A binder at this site has to suit two kinds of chemistry at once: a patch of valine, leucine, methionine and alanine side chains, and the charged and polar groups around it. The target is a bacterial four helix bundle protein, and the binder is a nanobody, numbered sequentially along its chain. Nothing here is measured, as both structures and outcomes come from a predictive model.

Target sequence: MVTRFEDLVCWQEATSLAVEIYAVSRNGNFRQDFGFRDQLRRSAVSIASNIAEGKERETVPEFIRYLYIAKGSAGELKTQIIIAQQIGYVEQDCAKNLRQRVEKVSAMLGALIKTLKRK

Starting nanobody: QVQLQESGGGLVQAGGSLRLSCAASGNIFSDDIMGWYRQAPGKERELVAGIYGGGVTYYADSVKGRFTISRDNAKNTVYLQMNSLKPEDTAVYYCAVTQDGMLTRSGANAYWGQGTQVTVSS

The predicted pose of the binder on its target:
Amino acid sequence: MVTRFEDLVCWQEATSLAVEIYAVSRNGNFRQDFGFRDQLRRSAVSIASNIAEGKERETVPEFIRYLYIAKGSAGELKTQIIIAQQIGYVEQDCAKNLRQRVEKVSAMLGALIKTLKRK
Amino acid sequence: QVQLQESGGGLVQAGGSLRLSCAASGNIFSDDIMGWYRQAPGKERELVAGIYGGGVTYYADSVKGRFTISRDNAKNTVYLQMNSLKPEDTAVYYCAVTQDGMLTRSGANAYWGQGTQVTVSS
């Protein structure tokens, strides 16, 4: 009866996005730029991690708080993807796909927050 | 205290199209999260598509590019446009609305419709 965070679509999408970020950042110019690569990966993992942490809290207000933190991490990741494209680390089509995925996850989080606040 | 009524199922040839409708009544709001699930014989029910308040959508990988979920808030109706149908799409399709505001792959804590059969012949 109790929903687990692993069942949440937004968590699954955030996790899948983080896996893709690791794949994209494994090779190429990212290999020599450890600092930027680590930042990118940390931001991506943080989206899913904050969804999970918020869901493990007992109250809806705490869940909402962590969903906002996850949205913040999505904004950070989106910024890093834009920078990665502009400095030539990520091809234009790949960056567009990643940006669209981040935007979708962030929009899911925003819509979930709105629904939870009505309750 | 939500009632959901699916319609639009039927028999169709592979490559064909169907449009499912789900009329919702009762205590339902425009920001409720709704979804379409399907269950083939002997398989677990799976999430096919979801729609959040404001129109954000989700699709399972198996249907991306072929199915479109949409919502008419004035009619409290959710649609699933299914194009390029394959025999693997054969299932009972269920409309659902979340009770706790959370879309899940399993559909836990959802109100469910009675389902509509979709059969895709080769």
């Amino acid at each position: 009866m109790v929903t687990r965070f692993e069942d949440l679509v937004c968590w699954q999408e955030a996790t899948s996005l983080a896996v893709e970020i690791y794949a994209v950042s494994r090779n190429g110019n990212f290999r020599q730029d450890f600092g930027f690569r680590d930042q990118l990966r940390r931001s991506a993992v943080s989206i899913a991690s904050n969804i999970a942490e918020g869901k493990e809290r007992e109250t809806v207000p705490e869940f909402i708080r962590y969903l906002y933190i996850a949205k913040g991490s999505a904004g950070e990741l989106k910024t890093q993807i834009i920078i990665a494209q502009q400095i030539g680390y990520v091809e234009q089509d790949c960056a567009k796909n990643l940006r669209q995925r981040v935007e979708k996850v962030s929009a899911m989080l925003g819509a979930l927050i709105k629904t939870l606040k009505r309750k | 205290q939500v009632q959901l009524q699916e319609s639009g199922g039927g028999l169709v040839q592979a490559g064909g199209s169907l449009r499912l409708s789900c009329a919702a009544s009762g205590n339902i709001f425009s920001d409720d999260i709704m979804g379409w699930y399907r269950q083939a014989p002997g398989k677990e029910r799976e999430l096919v598509a979801g729609i959040y308040g404001g129109g954000v959508t989700y699709y399972a990988d198996s249907v991306k590019g072929r199915f479109t979920i949409s919502r008419d808030n004035a009619k409290n109706t959710v649609y699933l446009q299914m194009n390029s149908l394959k025999p693997e799409d054969t299932a009972v399709y269920y409309c659902a609305v979340t009770q706790d505001g959370m879309l899940t792959r399993s559909g836990a804590n959802a109100y469910w419709g009675q389902g509509t059969q979709v059969t895709v012949s080769s």

The first round puts leucine in place of the binder's Asp31 and lysine in place of its Tyr58, and the design is predicted to bind far worse. Asp31, in CDR1, forms a salt bridge with the target's Arg118, while Tyr58, in CDR2, lies against target Val9, Glu13 and Met108. Losing either the charge pair or the ring could be costly, but the variant has no reliable modelled pose, and the blame cannot be divided.

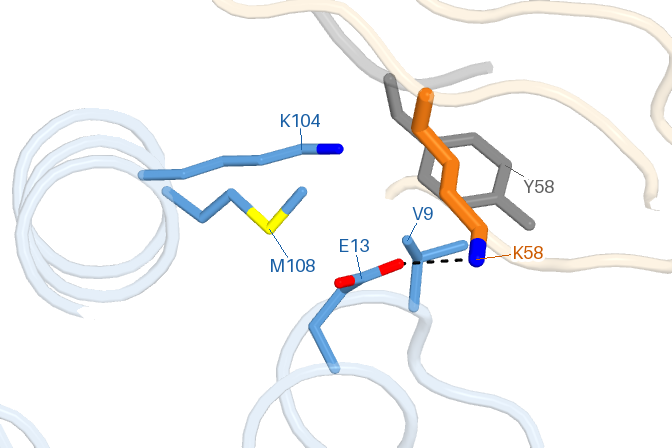
Lysine in place of Tyr58 near target Val9, Glu13, Lys104 and Met108, with the old side chain gray, the new one orange and target residues blue. Throughout, dashed lines are the polar contacts of just the one model drawn; only those that persist from model to model count as bonds in the text.

Serine in place of Thr57 leaves predicted binding about the same. This CDR2 position loses a side-chain hydrogen bond to the target's Lys104 but keeps the backbone one, which may matter more. The starting design stays.

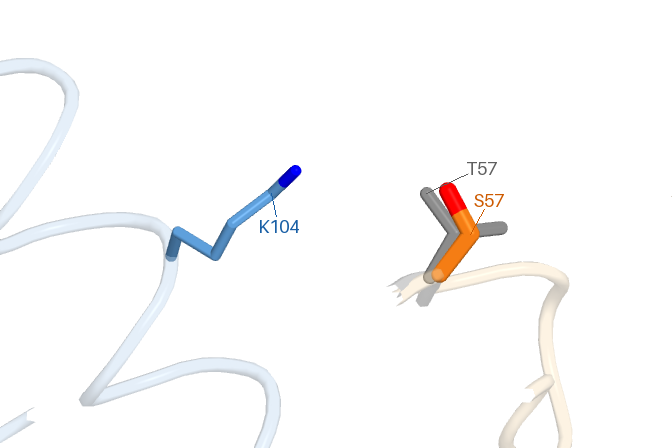
Serine in place of Thr57, beside target Lys104.

With asparagine in place of Gly54 and serine in place of Asn109, the design comes out ahead in the prediction. Gly54 has no steady contact, whereas the new CDR2 amide hydrogen-bonds to the backbone of target Ala107. In CDR3, Ser109 gives up the asparagine's hydrogen bonds to target Met1 and Thr3. The new bond is a plausible source of the gain, though neither replacement is tested alone. Both carry forward in the best design so far.

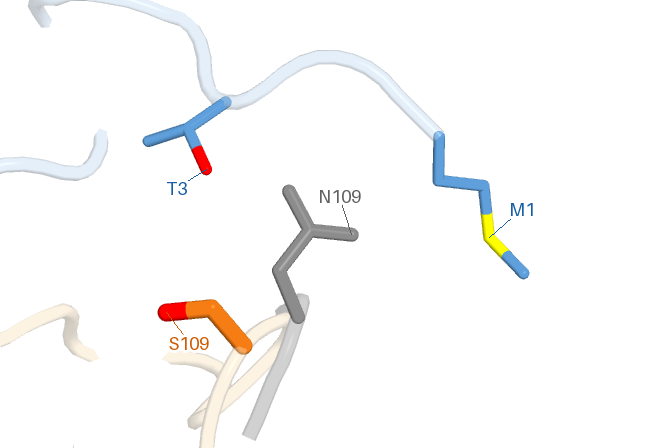
Serine in place of Asn109, with target Met1 and Thr3.

Leucine in place of Asp100, together with glycine in place of Thr104, is expected to reduce affinity. Both sit in CDR3. Like the aspartate in this design, the leucine only grazes target Leu112, Thr115, Leu116 and Lys119, so it adds hydrophobic surface with little packing in return. Glycine loses the threonine's packing against target Asp7. Either could be responsible, and neither is kept.

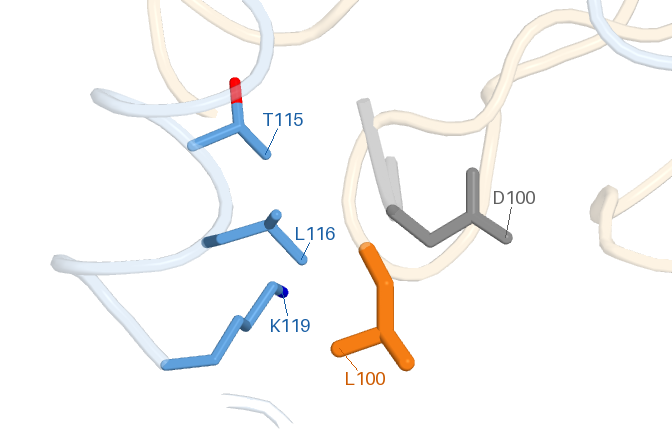
Leucine in place of Asp100, near target Thr115, Leu116 and Lys119.

Methionine in place of Leu103 is predicted to bind better. Both versions of this CDR3 residue form a backbone-to-backbone hydrogen bond with the target's Val9 and pack against it, so the contacts do not explain the gain. Perhaps the flexible, unbranched chain fits more comfortably. Met103 joins the best design so far.

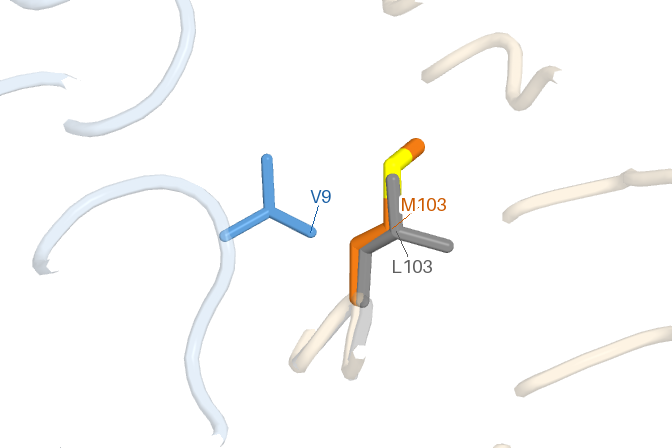
Methionine in place of Leu103, beside target Val9.

Tryptophan in place of Arg105 comes out level in the prediction. Either residue holds target Asp7 through its backbone, and both hydrogen-bond to and rest against target Gln12. The positive charge at this CDR3 position therefore seems dispensable. Arginine stays.

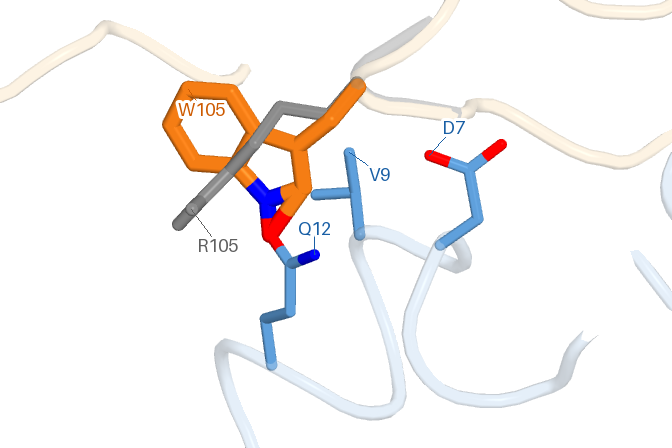
Tryptophan in place of Arg105, with target Asp7, Val9 and Gln12.

A round with tryptophan in place of Tyr52 is expected to leave affinity essentially unchanged. The larger CDR2 ring keeps the tyrosine's packing on target Met108 and Ala111 and also reaches Val9. Meanwhile, binder residues 105 and 106 lose backbone hydrogen bonds to target Asp7, which may offset the added packing. Tyrosine is retained.

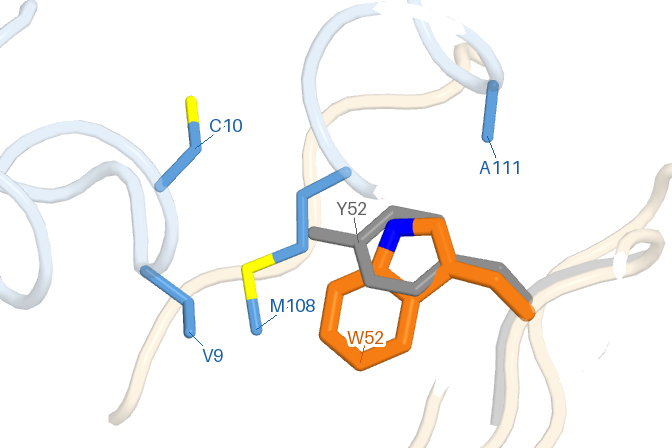
Tryptophan in place of Tyr52, among target Val9, Cys10, Met108 and Ala111.

Glutamine in place of Asn54 falls far behind in the prediction. The amide is the same, but set one carbon farther out it loses the hydrogen bond to the backbone of target Ala107 and finds no steady partner. Nearby, the binder's Val56 also comes away from target Met108. Reach appears to be critical, and Asn54 stays.

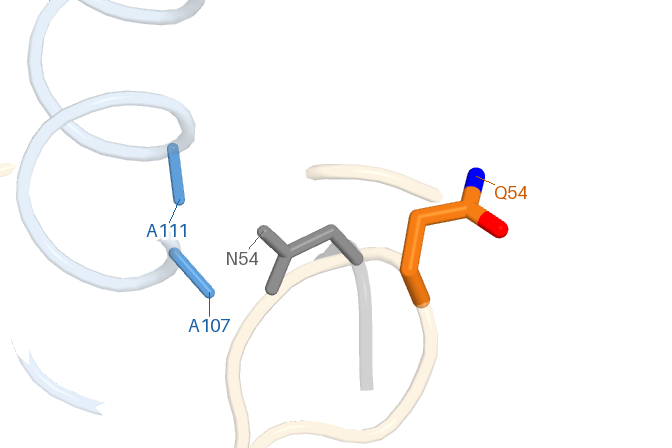
Glutamine in place of Asn54, near target Ala107 and Ala111.

Next come asparagine in place of Phe29 and asparagine in place of Gly101, a pair predicted to bind much worse. Position 29, in CDR1, still lies against target Arg118. In CDR3, Gly101 only brushes target Leu112 and Thr115, while Asn101 presses on Thr115, Leu116 and Lys119. The binder's Gln99 and Ser106 lose their backbone hydrogen bonds to target Arg118 and Asp7, respectively. The loop may be displaced, although this pair cannot show which replacement is responsible. Both are dropped.

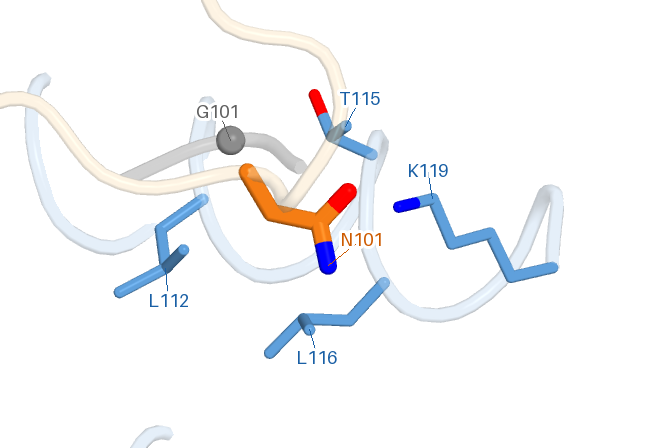
Asparagine in place of Gly101, with target Leu112, Thr115, Leu116 and Lys119.

Valine in place of Gly101 is expected to reduce affinity sharply. It packs against target Leu112, Thr115 and Leu116, which looks like a good hydrophobic match. However, the binder's Gln99 loses its bond to Arg118, Met102 leaves Thr3, and Val56 leaves Met108. The loop probably needs glycine's small size or backbone freedom, so Gly101 stays.

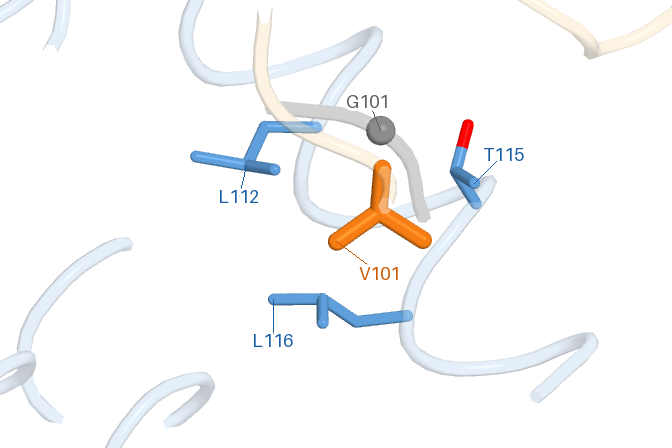
Valine in place of Gly101, against target Leu112, Thr115 and Leu116.

Combining alanine in place of Tyr52 with histidine in place of Ser106 gives a design predicted to bind worse. Alanine hardly reaches target Ala111 and leaves Met108 behind. Histidine, in CDR3, makes neither the backbone nor the side-chain hydrogen bond that serine offers target Asp7. Either loss could account for the result, and the pair is discarded.

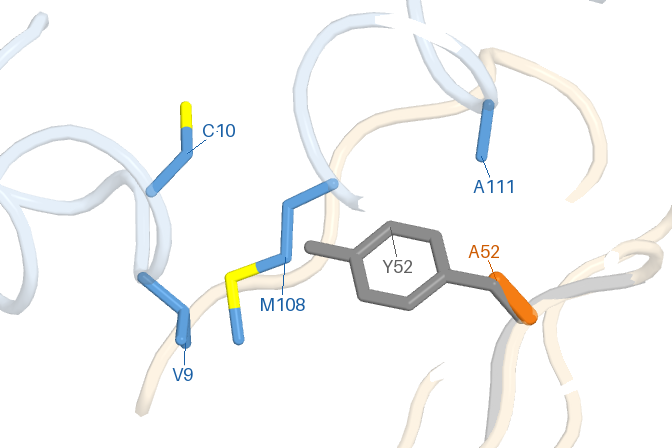
Alanine in place of Tyr52, near target Val9, Cys10, Met108 and Ala111.

Glycine in place of Tyr52, with isoleucine in place of Gln99, comes out behind in the prediction. The ring's packing on target Met108 and Ala111 disappears again. Ile99 lacks the glutamine's backbone bond to target Arg118, and binder residues 105 and 106 lose hydrogen bonds to target Asp7. Neither replacement is kept. The variants at position 52 together suggest that it needs a large ring, though both small residues arrive with a second change.

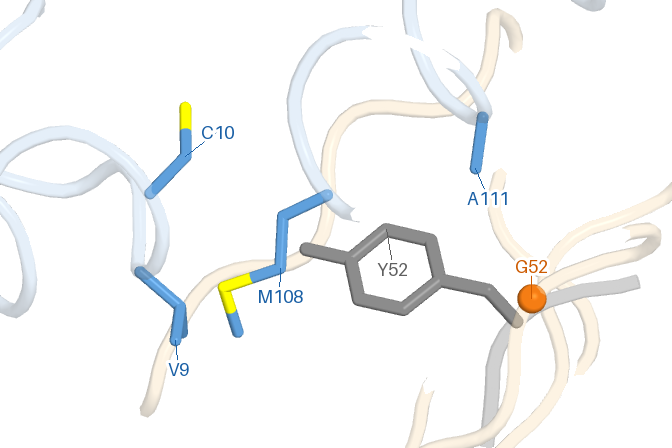
Glycine in place of Tyr52, near target Val9, Cys10, Met108 and Ala111.

Aspartate in place of Asn54 is predicted to bind worse. It loses the bond to target Ala107 and makes only glancing contact with Ala111. Aspartate has the same reach as asparagine, but its carboxylate cannot donate a hydrogen bond to a backbone carbonyl. Taken with the glutamine result, this suggests that both length and a donor matter. Asn54 remains.

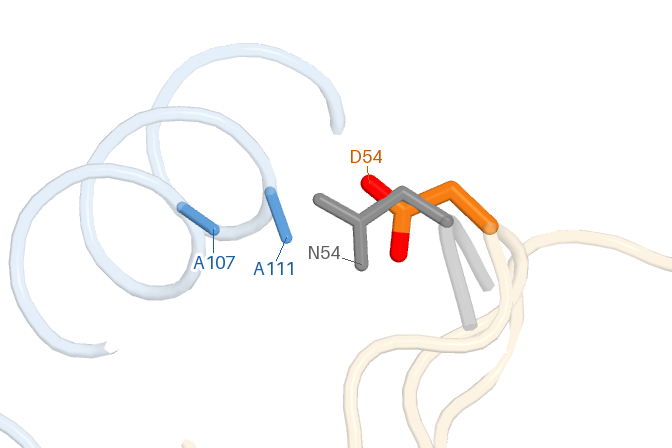
Aspartate in place of Asn54, near target Ala107 and Ala111.

Serine in place of Phe29, along with glycine in place of Thr104, makes little difference to predicted binding. Their packing on target Arg118 and Asp7, respectively, fades, while the binder's Asp31 gains a salt bridge to target Lys114. Neither is adopted. Unless the changes compensate for each other, both side chains look dispensable, which points tentatively to Leu100 as the trouble in the earlier pairing with Gly104.

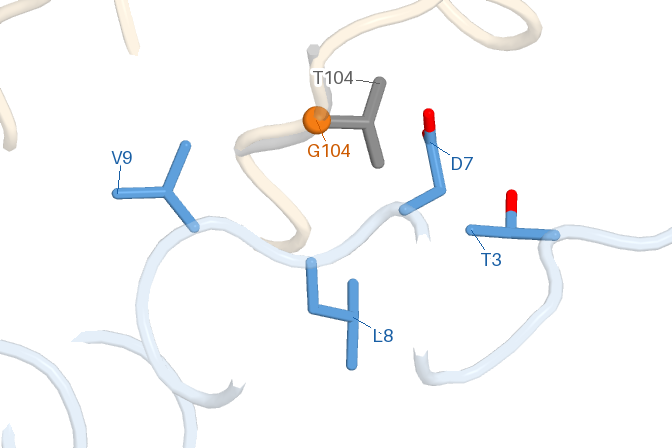
Glycine in place of Thr104, with target Thr3, Asp7, Leu8 and Val9.

Asparagine in place of Gly101, this time alone, is predicted to bind far worse. It gains packing on target Thr115 and Lys119, but the binder's Gln99 and Met102 lose their contacts with Arg118 and Thr3, as they do with valine. This replacement is thus enough to explain the earlier drop alongside Asn29, and it is not kept.

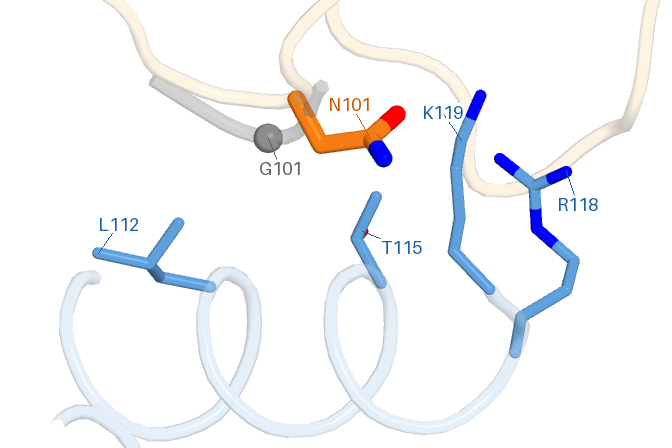
Asparagine in place of Gly101, with target Leu112, Thr115, Arg118 and Lys119.

The best design overall carries Asn54, Met103 and Ser109. It has a confidently modelled interface and is predicted to bind far better than the starting nanobody.

Final sequence: QVQLQESGGGLVQAGGSLRLSCAASGNIFSDDIMGWYRQAPGKERELVAGIYGNGVTYYADSVKGRFTISRDNAKNTVYLQMNSLKPEDTAVYYCAVTQDGMMTRSGASAYWGQGTQVTVSS

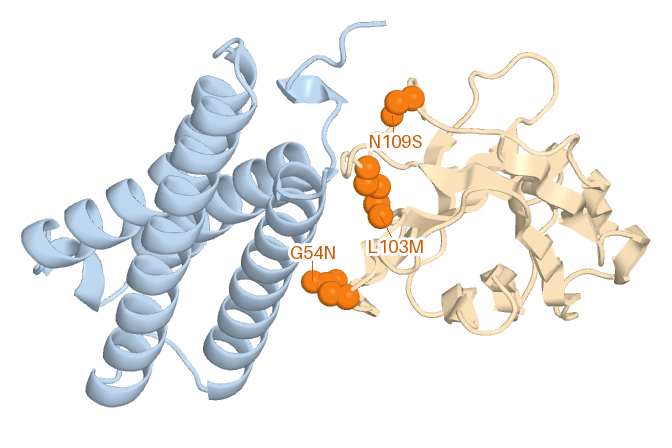
The whole final complex, with the target pale blue, the binder pale orange and the side chains that differ from the start shown as orange spheres.

For this target, the predictions favor a CDR3 whose backbone hydrogen-bonds to target Asp7 and Val9, with methionine over leucine at 103 and glycine at 101. The binder's Met102, never varied, rests against target Thr3, Leu8, Lys55 and Phe63, and Ser106 adds a hydroxyl for Asp7. In CDR2, they favor an aromatic ring at 52 over target Met108 and Ala111, and asparagine at 54 for the backbone of Ala107. Asp31 and Asp32 pair with target Arg118 and Tyr58 covers Val9 and Glu13, though none of these is tested alone. Positions 57 and 105 appear more tolerant, as probably do 29 and 104. What the predictions warn against is a longer or negatively charged side chain at 54, stripping the ring from 52, and filling the space at 101, even when that creates new contacts.